# A nanobody against a YjgF family protein, side chain by side chain

The starting design is a 117-residue nanobody that lays CDR2 against a target helix while CDR1 and CDR3 reach nearby loops. Its target is a YjgF family translation initiation inhibitor from Bacillota. All structures and binding outcomes here are computed, not measured.

Target: MNIFLKIGDSVPRDDCISEIVQLGDFVYLSGQTGRGTTFHEQCVTACYRVIDVLKDLDLRIDHIVKFTVYLTDISLKDQFISVFKNFVEAPYPAMTIVEVSALENDAMIEIEGIGVNTLRHEKSMQSSNCSDCDDQPTH

Starting design: QWQLVESGGGLVQAGGSLRLSCTASGFTFRRANVGWYRQTAGNEREWVAFIFRSGTIVYADSVKGRFTISRDNAKNTVYLQMNSLKPEDTAVYYCAAEYNPRSPESWGQGTPVTVSS

The predicted pose of the binder on its target:
Amino acid sequence: MNIFLKIGDSVPRDDCISEIVQLGDFVYLSGQTGRGTTFHEQCVTACYRVIDVLKDLDLRIDHIVKFTVYLTDISLKDQFISVFKNFVEAPYPAMTIVEVSALENDAMIEIEGIGVNTLRHEKSMQSSNCSDCDDQPTH
Amino acid sequence: QWQLVESGGGLVQAGGSLRLSCTASGFTFRRANVGWYRQTAGNEREWVAFIFRSGTIVYADSVKGRFTISRDNAKNTVYLQMNSLKPEDTAVYYCAAEYNPRSPESWGQGTPVTVSS
């Protein structure tokens, strides 16, 4: 058992798969399927599901460095991108989009990712930039 | 086994409101993602709304602005407030829950809603 593994609250009791795993600064997000009747709805819900799982480790979607996106119909790629744009800002993540014959739960889209937890460094940079806080001792 | 029981359905005139409830009997409701679906005769179930365990909410376009989903984890209950109802909202409404995103959802038996013109 790797005692350094951090996992989110979404681990099922009878399952062998975590939804999100952190080891050191590296973050691994299991594939998140979309829900809904239309492809557009599944894209939206899949993106929100990614955000929801990341909250287990207090992470944002911009902590994901590389996405892999699985579609059952690659011709819908541009529709996915039009939704995805609403969730990210520059600098943009790396991304691979591929077609597969089927996804779990009959989904049309599944999104997985690899990220880096930079929260400690972000907090340190904010402290370094605080001109009114330069003289405070650290404990 | 955990079970889902919907209530609050009925007959209402167009423009009216109904509040649906879905109560779970199980011991991990707070960790479940929960949603509402609806189905008319001879059609596939249509997704309506979803509320994640974190409280994040997503709606289908057809109901956005008219329906509100919410949850009360202390009561193991999810709600669907349906306002400005239209005849096309007539359906059997099903509550569904997923504890594990990789497993099929658990479903309630449904509660019928009829919106008369």

Numbering runs sequentially along each chain, without an antibody scheme. The binder's Phe52 rests on target Tyr48, Arg49 and Asp52, and its framework Trp47 covers target Gly36, Glu41 and Thr45. In CDR3, Glu98 forms salt bridges with target Arg35 and Arg49, and Arg102 with target Glu19. Each step makes replacements in the parent sequence, the best binder so far.

## CDR2 and its neighbouring loops

How would you classify S54F in CDR2: affinity-enhancing, reducing or neutral?

Result: Predicted to be about neutral, so the parent sequence stays. Ser54 hydrogen-bonds to target Asp52, whereas phenylalanine leans on target Lys55. That packing, with new contacts elsewhere, may offset the lost bond.

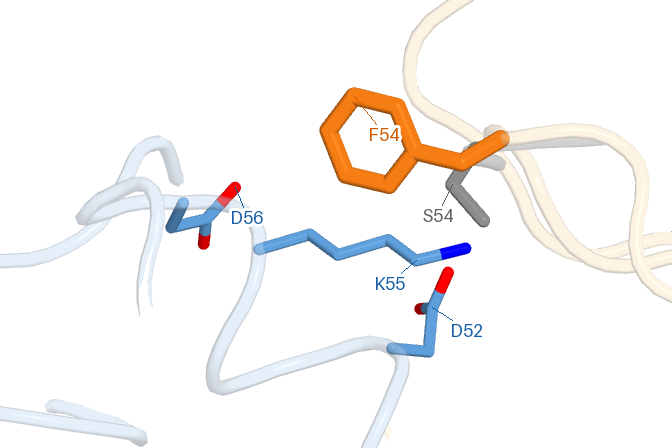
S54F, with the old side chain gray, the new one orange, and target Asp52, Lys55 and Asp56 blue. Only one of the repeated predictions is pictured each time, with dashes for its possible hydrogen bonds; a bond that most other predictions lack is treated as absent in the text.

Might F50T, S54D and R102Q together make binding poorer?

Result: Yes, far poorer binding is expected, and no reliable pose emerges. Glutamine cannot keep Arg102's salt bridge to target Glu19, and Asp54 would face the like-charged target Asp52. Phe50 only grazes target Arg49, but any of the three could contribute.

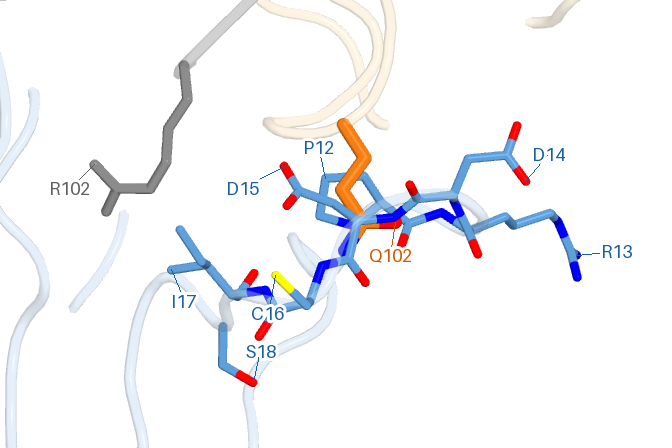
R102Q laid onto the parent's pose, near target Asp14, Asp15 and Ile17.

Would N33V in CDR1 bind any differently from the parent sequence?

Result: Essentially no differently, by prediction, and it is not kept. Asn33 only brushes target Arg49 and Asp52, and valine brushes just the latter, so little seems to be at stake.

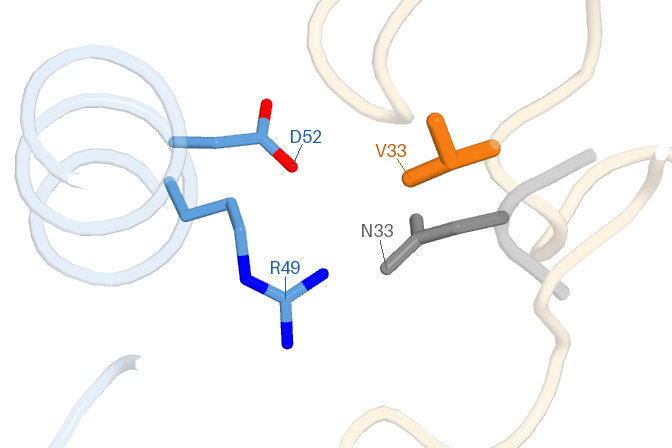
N33V beside target Arg49 and Asp52.

Will the target be held less tightly after F52K in CDR2?

Result: Yes, far less tightly in the prediction, which finds no dependable pose. The Phe52 ring lies against target Tyr48, Arg49 and Asp52. Lysine probably forfeits that broad packing while bringing a positive charge near the arginine.

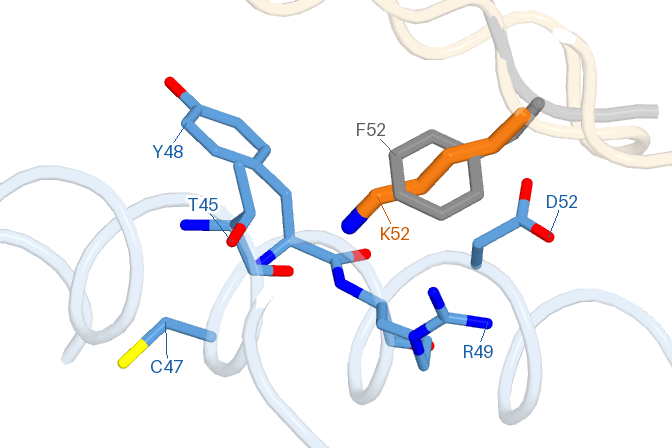
F52K laid onto the parent's pose, among target Tyr48, Arg49 and Asp52.

What is your verdict on F52K, S54Y and V58M: a help, a hindrance or neither?

Result: A large predicted hindrance, again without a settled pose. Ser54's bond to target Asp52 and Val58's contact with target Tyr48 are both at stake. F52K does similar harm alone, so the bulkier neighbours evidently fail to rescue it.

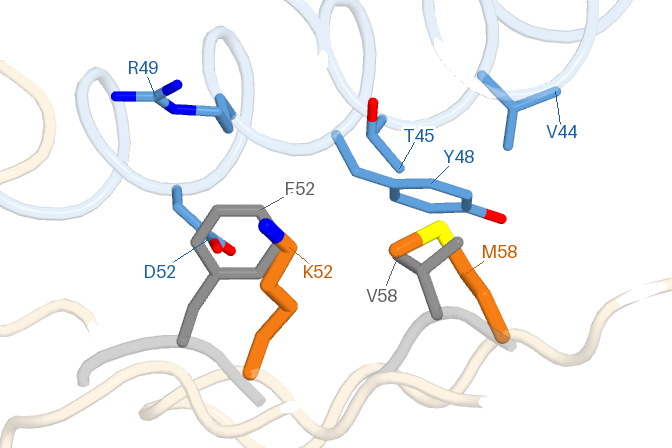
F52K and V58M with target Val44, Tyr48 and Arg49.

Is binding better after S54E and N100D, or not?

Result: Not better; it is computed to be far worse, with no trustworthy pose. Ser54 and CDR3's Asn100 hydrogen-bond to target Asp52 and Asp15, respectively. Both replacements would set acid against acid, a plausible penalty at either site.

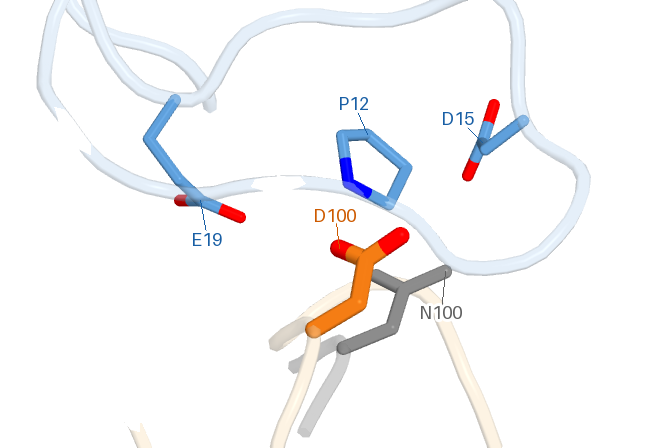
N100D with target Pro12, Asp15 and Glu19.

## The CDR1 edge and the charged contacts of CDR2 and CDR3

Where does R31H in CDR1 belong: affinity-enhancing, reducing or neutral?

Result: Affinity-enhancing, as modelled, and it enters the parent sequence. Arg31 hydrogen-bonds to the backbone of target Asp9, which histidine scarcely reaches. The contacts do not explain the gain.

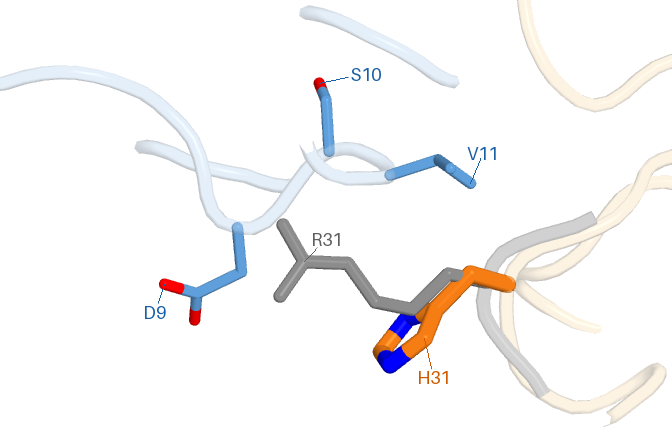
R31H beside target Asp9, Ser10 and Val11.

Should we expect poorer binding from S54G, E98D and S103N?

Result: No, better binding is predicted, and all three are carried forward. Ser54's hydrogen bond gives way to backbone bonds from binder Gly54, Gly55 and Thr56 to target Asp52. Glycine's flexibility may let the turn wrap around this acid.

The shorter Asp98 keeps both salt bridges to target Arg35 and Arg49, while position 103 makes only glancing contact. Binder Trp47 loses target Gly36 and Thr37, and binder Arg53 its bridge to target Asp52. No single replacement can claim the net gain.

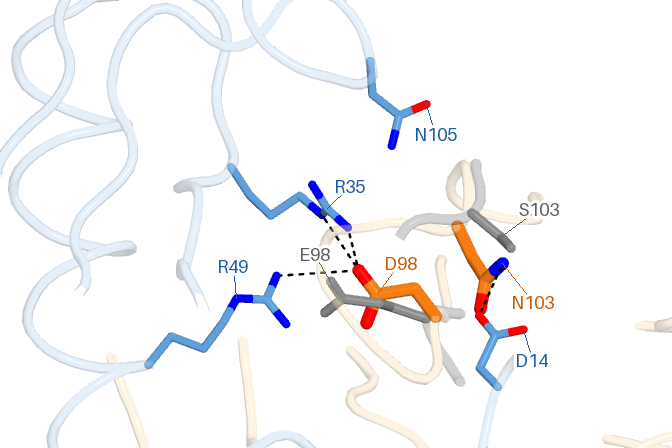
E98D and S103N with target Arg35, Arg49 and Asn105.

Would G55V, R102N and N103L change how the binder holds its target?

Result: Yes, it is predicted to hold far more weakly, with no convincing pose. Valine may strain the turn where Gly55 bonds to target Asp52. Asparagine lacks the charge and reach that Arg102 brings to target Glu19, Ile17 and Glu104. Asn103 has little contact to lose, but the effects cannot be separated.

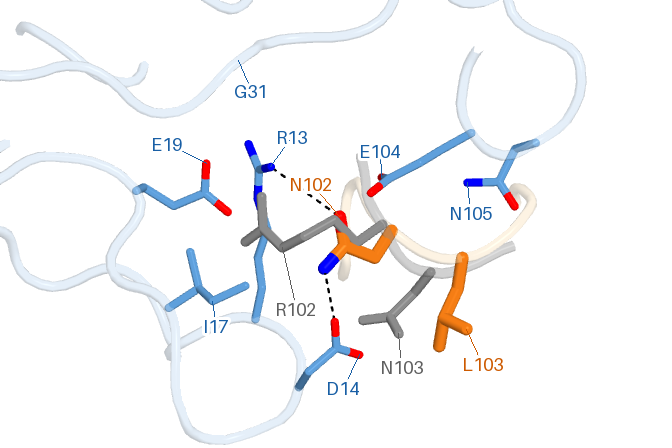
R102N and N103L with target Ile17, Glu19, Glu104 and Asn105.

Will binding be less tight after H31R?

Result: Yes, much less tight by prediction, and the pose becomes uncertain. His31 now rests on target Ser10, where a longer, charged side chain may fit poorly. The starting design docks with Arg31, so the size of the penalty seems to depend on the surrounding sequence.

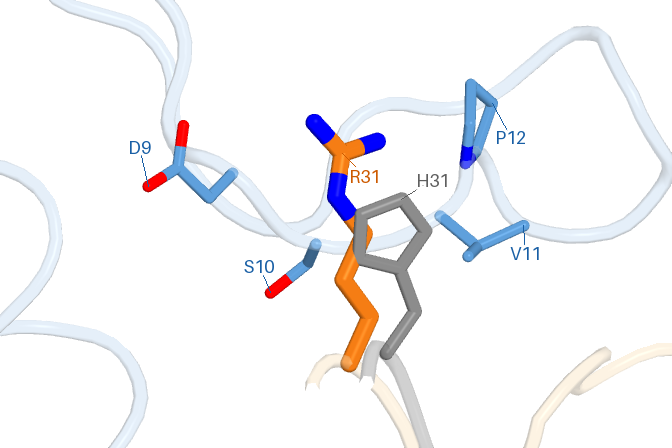
H31R beside target Asp9, Ser10, Val11 and Pro12.

Are R53G, T56R and P101N a help, a hindrance or neither?

Result: A major hindrance, as computed. Gly53 gives up the salt bridge to target Asp56. Arg56 loses threonine's hydrogen bonds to target Asp52 and Lys55 and puts a positive charge beside that lysine. In CDR3, Asn101 trades proline's contact with target Arg49 for bonds to the backbone of target Gly31 and Thr33. The CDR2 losses plausibly outweigh these new bonds.

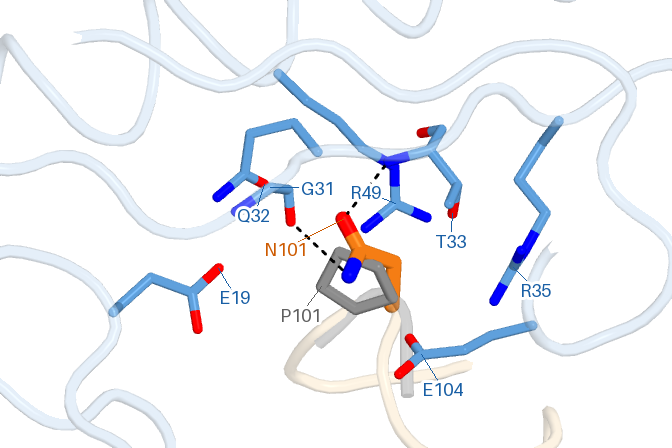
P101N among target Gly31, Gln32, Thr33 and Arg49.

Does binding improve with N103S and P104N in CDR3?

Result: No, it is predicted to worsen. Both positions only skim target Asn105 before and after, so the contacts offer no clear cause. Losing proline's rigidity might loosen the loop.

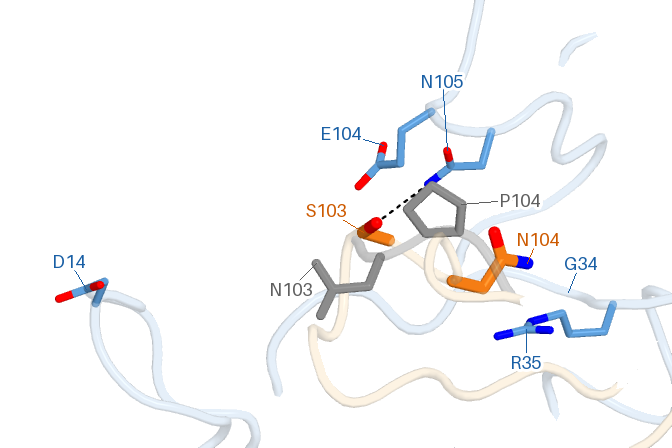
N103S and P104N near target Arg35, Glu104 and Asn105.

Which label fits H31W with D98N: affinity-enhancing, reducing or neutral?

Result: Strongly affinity-reducing, in the prediction. Trp31 lies on target Val11 and Pro12 in place of Ser10. Neutral Asn98 exchanges salt bridges to target Arg35 and Arg49 for a hydrogen bond to the former. The lost charge is a likely cause, though tryptophan may contribute.

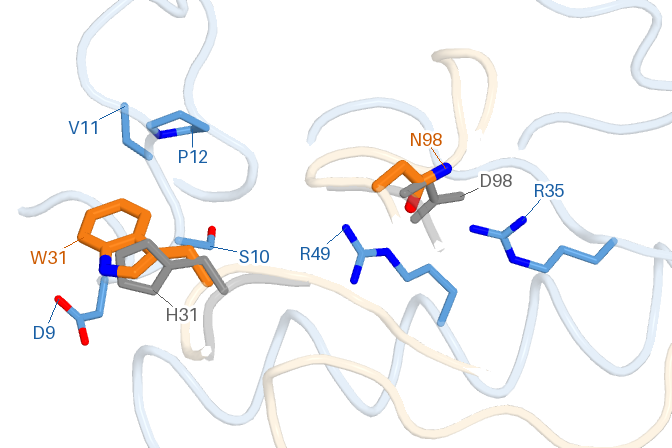
H31W and D98N with target Val11, Pro12, Arg35 and Arg49.

## The flanks of the binding loops

Might V58A in CDR2 bind the target more poorly?

Result: No, it is expected to bind better, and it joins the parent sequence. Both valine and alanine sit against target Tyr48, so the contacts leave the gain unexplained. Perhaps the smaller side chain fits beside the ring more easily.

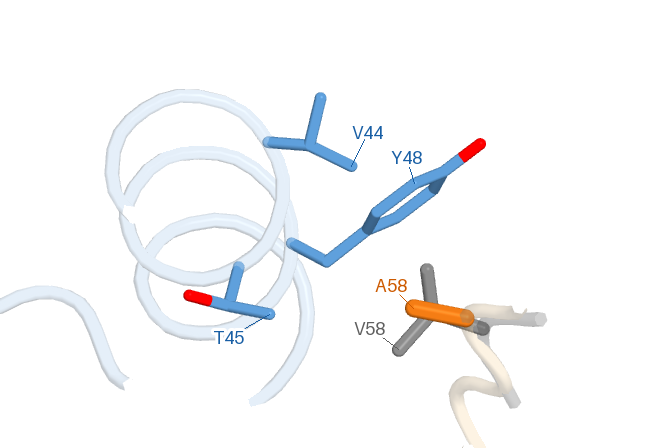
V58A beside target Val44, Thr45 and Tyr48.

Would F27K with N103S bind any differently from the parent sequence?

Result: Yes, more strongly by prediction, and both are kept. Position 27 in CDR1 has no lasting target contact with either side chain. Ser103 retains Asn103's current backbone bond to target Arg35 but drops the one to target Asn105. Neither observation explains the gain, and neither replacement is tested alone.

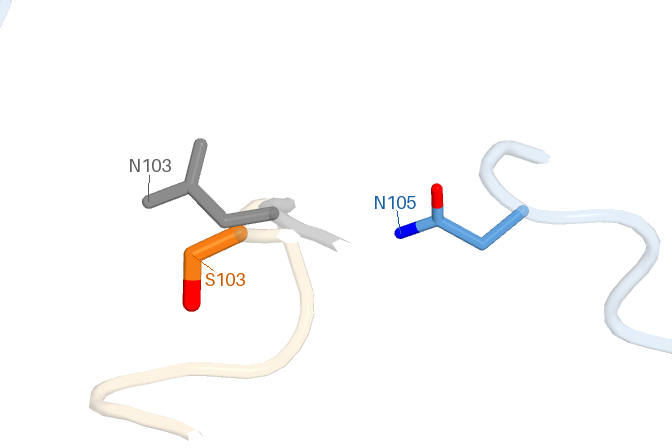
N103S beside target Asn105.

## The whole interface

The best design carries F27K, R31H, S54G, V58A and E98D. It has a confidently modelled interface and is predicted to bind far better than the start.

Final design: QWQLVESGGGLVQAGGSLRLSCTASGKTFRHANVGWYRQTAGNEREWVAFIFRGGTIAYADSVKGRFTISRDNAKNTVYLQMNSLKPEDTAVYYCAADYNPRSPESWGQGTPVTVSS

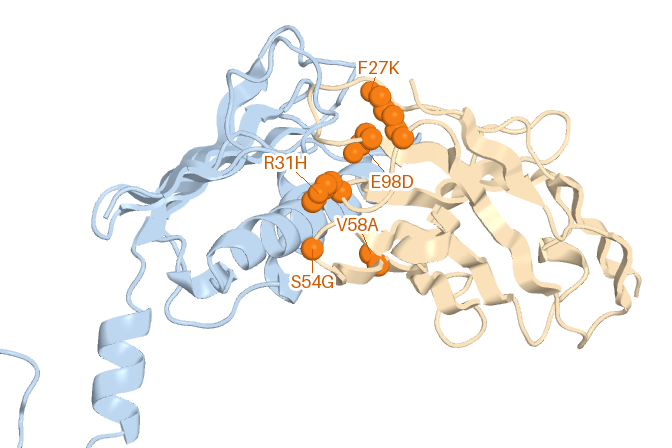
The final complex, with the target pale blue, the binder pale orange and side chains that differ from the start as orange spheres.

What does this target want from a binder? Along its helix, the predictions favor aromatic packing: binder Phe52 on target Tyr48 and Arg49, accompanied by binder Trp47 and Phe50 around target Thr45, with a small alanine at binder position 58. The favored CDR2 turn, Gly54, Gly55 and Thr56, offers its backbone to target Asp52.

The predictions also favor matched charges: an acid at binder position 98 for target Arg35 and Arg49, binder Arg102 for target Glu19, and binder Arg53 for target Asp56. At binder position 31, they prefer histidine to arginine.

The clearest things to avoid in the binder are Lys52 and Arg31. Combined replacements also argue, less directly, against acids at 54 and 100, branching at 55, positive charge at 56, loss of Pro104, and removal of the charges at 53, 98 and 102.